# Fitting a helical minibinder to FliT

How does a small protein cover an oily patch that is ringed with charges? This site on the flagellar protein FliT, from Rhodanobacteraceae, offers leucines, a methionine and aromatic rings, with aspartates and arginines close by. Burying nonpolar surface is generally favorable, but taking water away from a charge is costly unless a polar partner replaces it.

The target, possibly one domain of the protein: MSYATDDAEMSSAREILYLCRGKLLGEVRQEKSCSQPDAGRLADLGGMLDQLRDDIRAVHAGDRAVITRARVLYGRLVRAWYAPAPH

The starting binder, 71 residues long: SEAVREHIKKYKKLAELFVFLIRMLERQAAESRGNSAEHKFVKQAIKEVKQDQAQFKKDYKARLAELRAAD

Every structure here, and every gain, loss or tie, is computed rather than measured. The binder meets the target with two helices. Each variant is made from the current lead, the best design so far, and compared with it.

## The nonpolar face of helix 1 and its borders

With L to D at position 17 and E to Q at position 48, the binder is predicted to rank below the starting design. Originally, its L17 on helix 1 lies against target M48, R69, L73 and Y74, and its E48 on helix 2 forms a salt bridge with target R76. The variant cannot be placed reliably on the target. Burying a carboxylate and removing a salt bridge are both plausible costs, and this pairing cannot separate them.

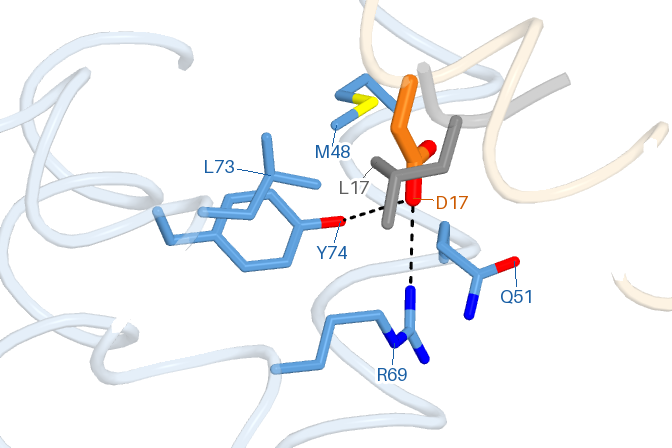
L to D at position 17 near target M48, R69, L73 and Y74, with the old side chain gray, the new one orange and target residues blue. The close-ups each come from a single predicted structure, whose polar contacts are dashed; the text goes by what most predictions agree on, which may be fewer bonds.

With L to W at position 14, the binder is expected to bind about as tightly. The leucine touches only target R69, while the larger indole also reaches V66 and L73. Elsewhere, binder L17 loses target R69 and binder Q28 loses target W81, which may offset the added surface. The start remains the current lead.

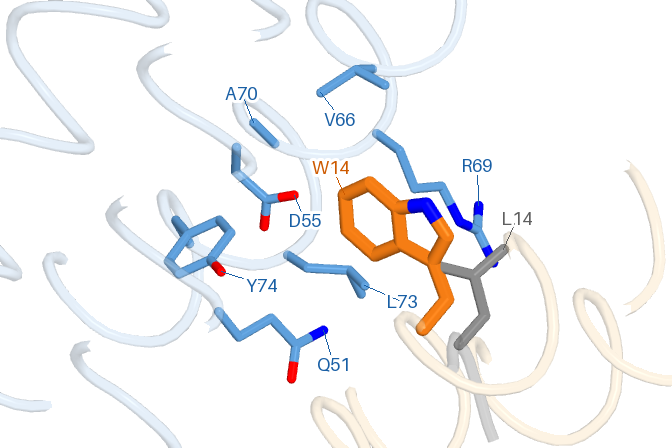
L to W at position 14, with target V66, R69 and L73 among the surrounding residues.

F to Y at position 20 gives a variant predicted to bind more tightly. Both rings rest on target D44 and M48, but tyrosine trades target L45 for G47, and binder L17 lets go of target R69. The ring may simply sit better there, since no hydrogen bond appears for its hydroxyl. This variant becomes the current lead.

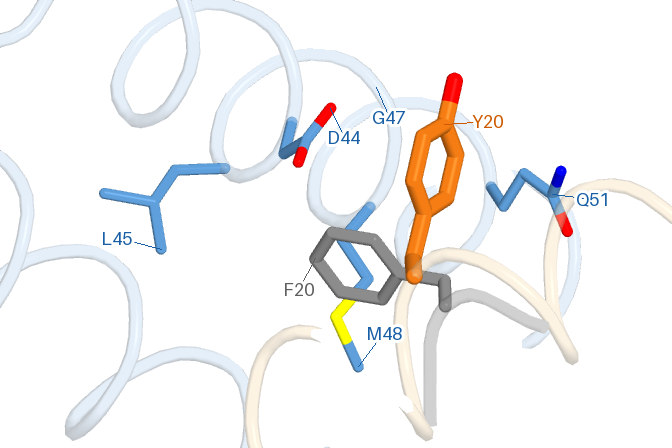
F to Y at position 20, beside target D44, L45, G47 and M48.

Computed binding strength with L to H at position 17 and F to W at position 41 is far lower than for the current lead. Beforehand, binder L17 touches target Y74, and binder F41 on helix 2 covers target R79, A80 and A83. Afterward, no trustworthy arrangement emerges. A polar imidazole may suit the first site poorly, or the indole may be too bulky for the second.

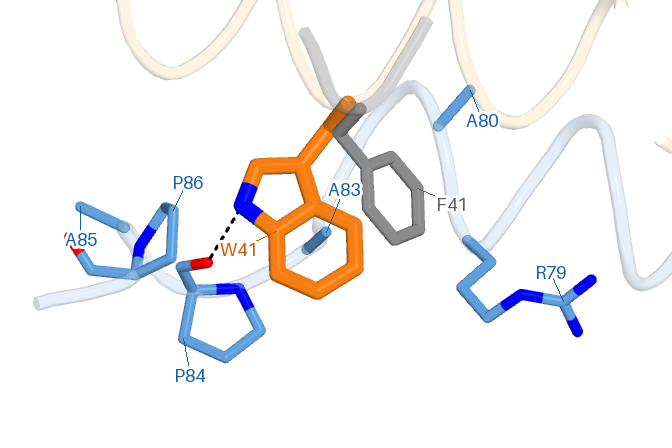
F to W at position 41, near target R79, A80 and A83.

Given E to L at position 16, predicted binding stays level. Either side chain only grazes target Q51, so its chemistry probably matters little. Binder L17 gains a contact with the same glutamine without evident benefit, and the mutation is not kept.

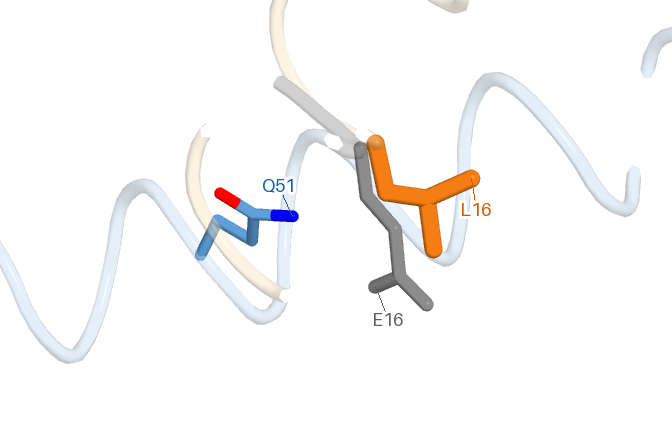
E to L at position 16, next to target Q51.

## Around the target's arginines

With V to T at position 49, the binder is predicted to rank far above the current lead. Valine merely leans on target R76, whereas threonine hydrogen-bonds to it. The two are nearly the same shape, so a hydroxyl in place of a methyl plausibly gives the arginine a partner without demanding room. Binder A45 also settles against target R76, and binder K13 against target Q51. T49 is carried forward.

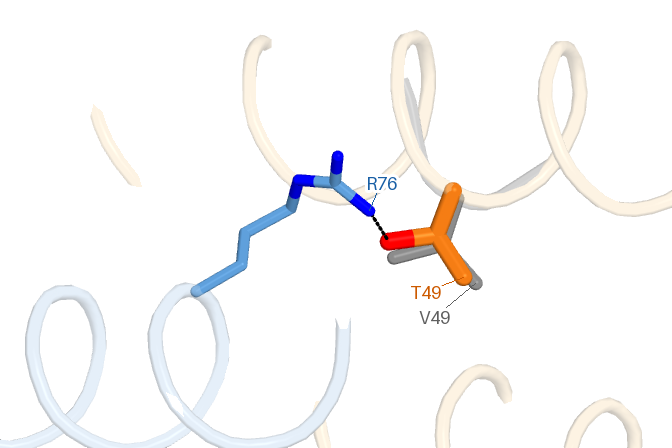
V to T at position 49, beside target R76.

With T to Q at position 49, the binder is expected to bind less tightly. Glutamine still hydrogen-bonds to target R76, adds a bond to the backbone of target L73, and presses against both. However, binder D52 loses target L73 and binder F41 loses target A83, while binder L21 gains target Y74. The longer side chain may unsettle its neighbors, so an extra hydrogen bond is no guarantee of improvement. Threonine stays.

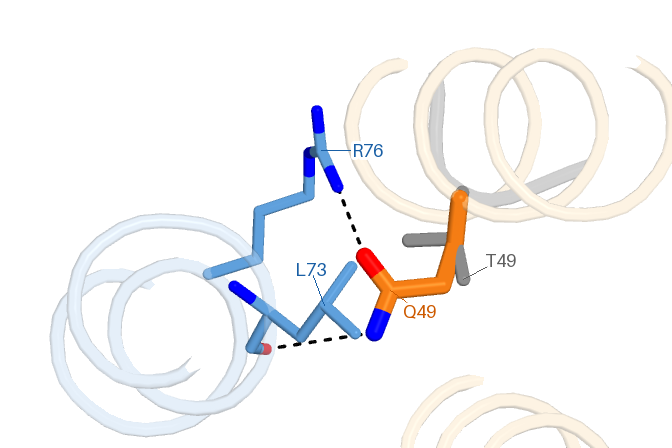
T to Q at position 49, with target L73 and R76.

R to M at position 27 is probably indistinguishable from the current lead in predicted binding. The binder's arginine lies against target R41, bringing two positive charges together. Methionine keeps the contact without the repulsion, but binder K13 and M24 lose packing with target Q51 and L24, respectively. These effects may cancel, and R27 stays.

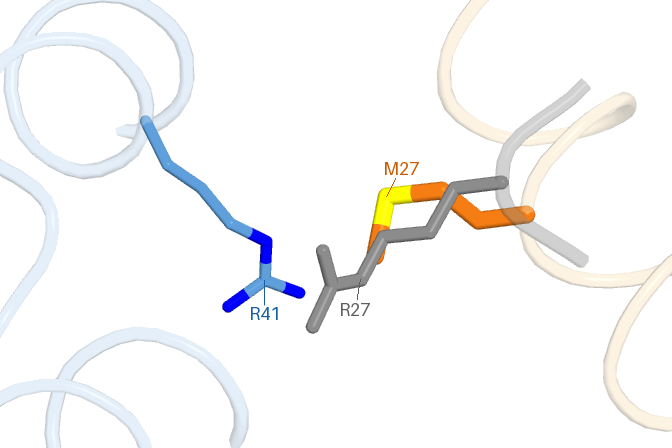
R to M at position 27, next to target R41.

## Along the target helix from D44 to D55

Modelled binding strength with K to G at position 13 and F to W at position 41 is far lower. Binder K13 has a salt bridge to target D54 and a backbone hydrogen bond with target Q51, and it packs against both. Glycine scarcely reaches that glutamine and generally destabilizes helices. Binder W41 keeps target R79 and A80 but loses A83. Either mutation could contribute, and neither is kept.

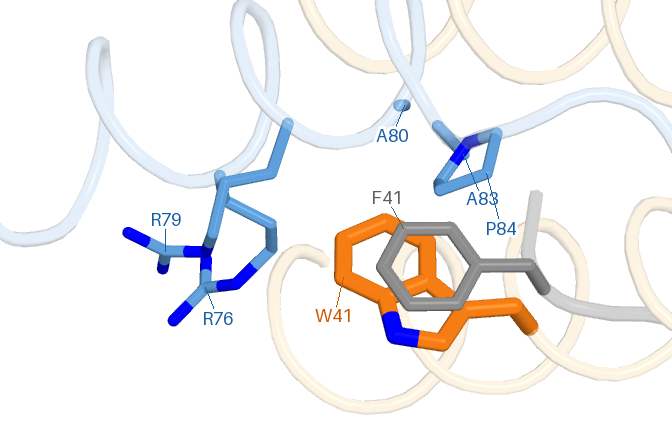
F to W at position 41, among target R76, R79, A80 and A83.

Given Y to L at position 20 and F to A at position 56, predicted binding rises. Leucine meets the same target residues as tyrosine, D44, G47 and M48, and binder position 56 has no consistent target contact before or after. Binder R27 gains a salt bridge to target D38, and binder L17 replaces K13 in packing against target Q51, while binder M24 and Q28 leave target W81. A small resettling of helix 1 may explain the gain, but neither mutation can be credited alone. Both enter the current lead.

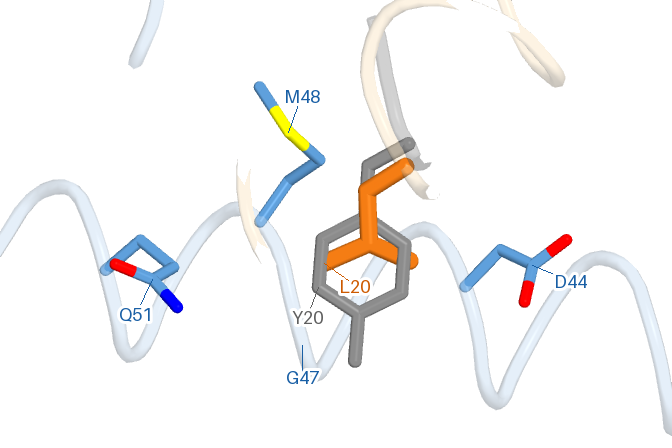
Y to L at position 20, beside target D44, G47, M48 and Q51.

With L to I at position 17, the binder is predicted to rank below the current lead. Leucine contacts target M48, Q51 and Y74, whereas isoleucine touches Q51 and R69. Binder K13 also rearranges, gaining a salt bridge to target D55 and losing packing on D54. The two isomers differ in where they branch, which suggests that leucine's shape is what reaches the nonpolar patch. L17 stays.

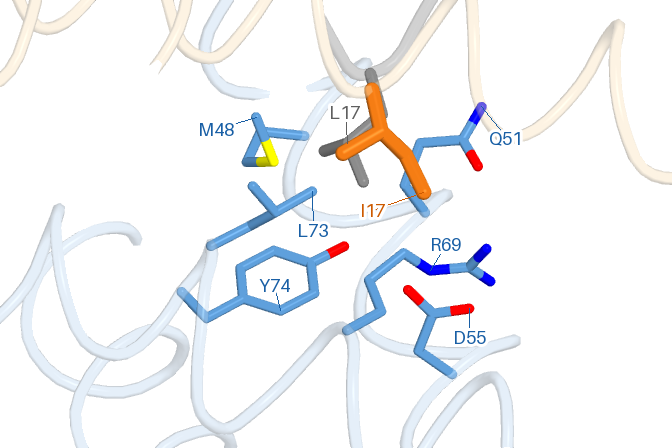
L to I at position 17, among target M48, Q51, R69 and Y74.

With K to L at position 13 and A to G at position 45, the binder is expected to bind far less tightly. Position 13 gives up target Q51 and D54, position 45 gives up target R76, and neither new residue finds a lasting partner. The whole binder shifts, losing its salt bridge to target D38 and its hydrogen bond to the backbone of target A80. Weakening both helices' contacts at once may let it slide, and the pair is discarded.

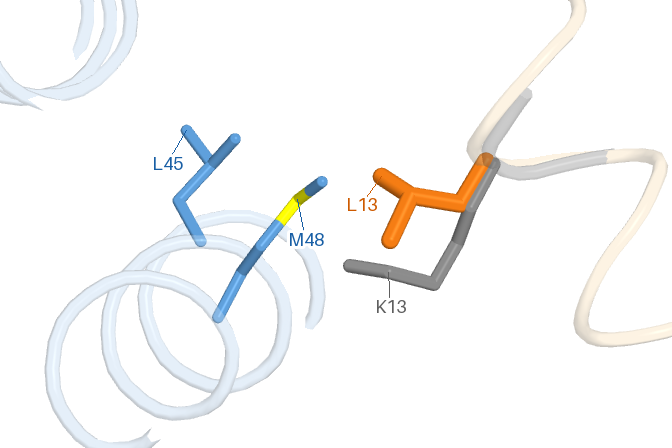
K to L at position 13, with the old binder laid onto the new pose and target L45 and M48 drawn.

## Helix 2 over target R76 to A83

A to L at position 45 probably ties with the current lead in predicted binding. Alanine touches target R76, and leucine extends to target A80 as well. Other contacts reshuffle: binder E16 gains a hydrogen bond to target Q51, but binder R27 loses its salt bridge to target D38. The exchange appears even, and alanine stays.

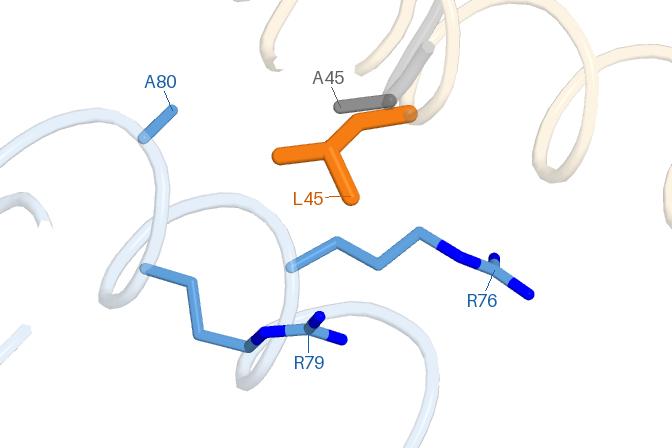
A to L at position 45, near target R76, R79 and A80.

Computed binding strength with F to N at position 41 seems level with the current lead. Phenylalanine lies on target R79 and A80, while asparagine only brushes target A83. That the ring can go without evident cost suggests its contacts contribute little. The current lead keeps F41.

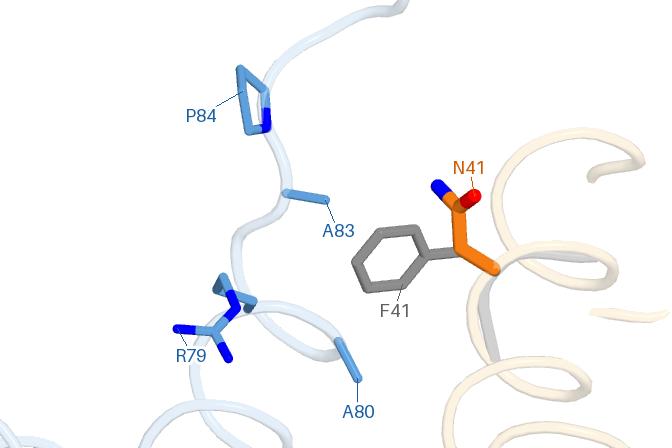
F to N at position 41, near target R79, A80, A83 and P84.

## Helix 1 around target M48

Given K to A at position 13 and L to V at position 17, predicted binding drops sharply. Alanine loses the lysine's salt bridge to target D54 and hardly meets target Q51. Valine keeps that glutamine but falls short of target M48 and Y74. Losing a charge pair and nonpolar packing together is a likely cause, though their shares are unknown. Neither mutation is kept.

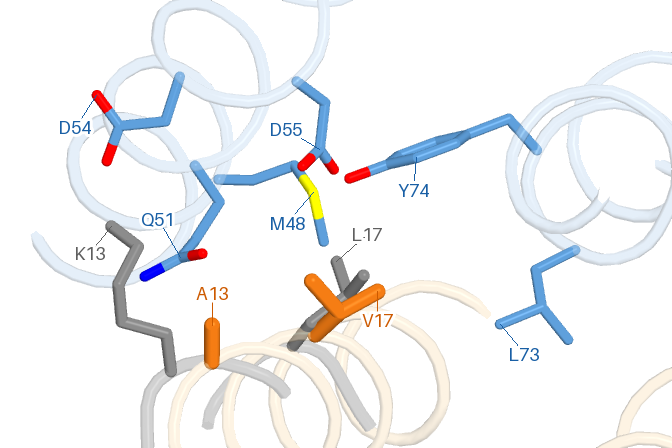
L to V at position 17 and K to A at position 13, with target M48, Q51, D54 and Y74.

With E to Q at position 16 and L to F at position 21, the binder is predicted to rank far below the current lead. Position 16 still just skims target Q51. Phenylalanine retains the leucine's contacts with target M48, L73 and L77 and adds Y74, but binder L17 loses target M48, binder K13 loses packing on target D54, and the salt bridge to target D38 breaks. Crowding by the ring is a reasonable guess, although neither mutation is tested alone. The pair is dropped.

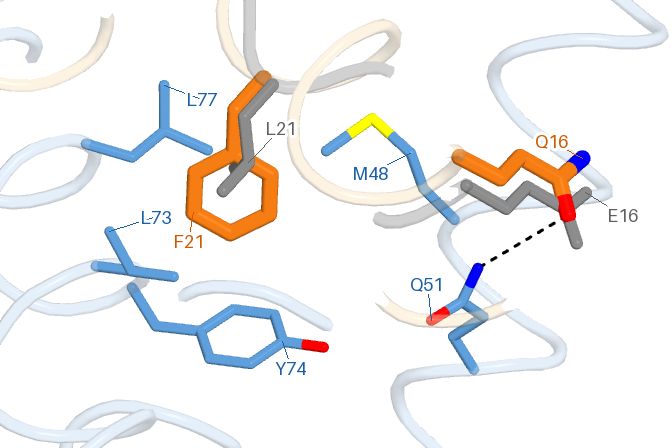
L to F at position 21 and E to Q at position 16, with target M48, Q51, L73, Y74 and L77.

With M to L at position 24, the binder is expected to bind just as tightly. Methionine touches target L24 and M48, and leucine keeps only the latter, while binder E16 gains a hydrogen bond to target Q51. Either nonpolar side chain seems adequate, and methionine stays.

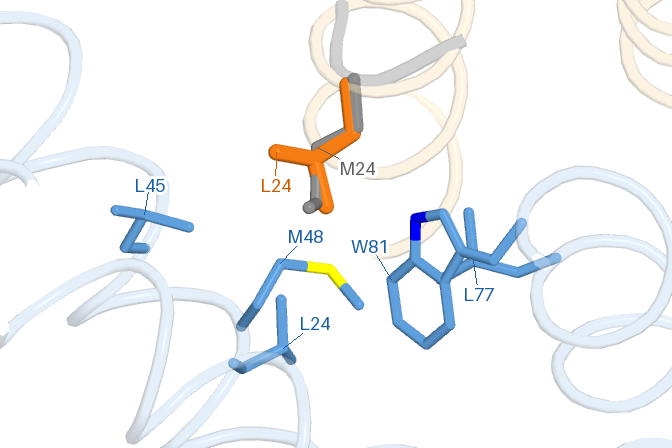
M to L at binder position 24, among target L24, L45, M48, L77 and W81.

## The interface as a whole

The best design overall carries F to L at position 20, V to T at position 49 and F to A at position 56. It is predicted to bind far better than the start, with a confidently modelled interface.

Its sequence: SEAVREHIKKYKKLAELFVLLIRMLERQAAESRGNSAEHKFVKQAIKETKQDQAQAKKDYKARLAELRAAD

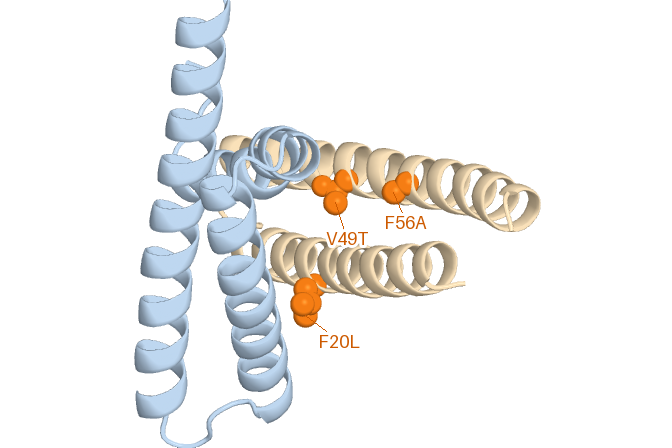
The whole final complex, with the target pale blue, the binder pale orange and side chains that differ from the start as orange spheres.

The predictions favor an aliphatic stripe on helix 1, with binder L17, L20, L21 and M24 gathered around target M48 and reaching Y74, L73 and L77. Leucine is preferred at position 17, where even isoleucine does worse. Position 20 needs no aromatic ring, and position 24 accepts methionine or leucine.

Around this stripe, they favor polar partners for the target's charges. The clearest case is a compact threonine at position 49, which joins binder E48 and D52 around target R76. Binder K13, R23 and R27 pair with target D54, D44 and D38. The lysine looks worth keeping, although it is only ever replaced alongside another mutation.

The predictions give no reward for extra nonpolar bulk at positions 14 and 45, or for leucine at 16, and position 41 can do without its ring. They argue against glutamine at 49. Less certainly, because the evidence comes from paired mutations, they also argue against polar or shorter residues at 17, phenylalanine at 21, tryptophan at 41 and glycine at 45.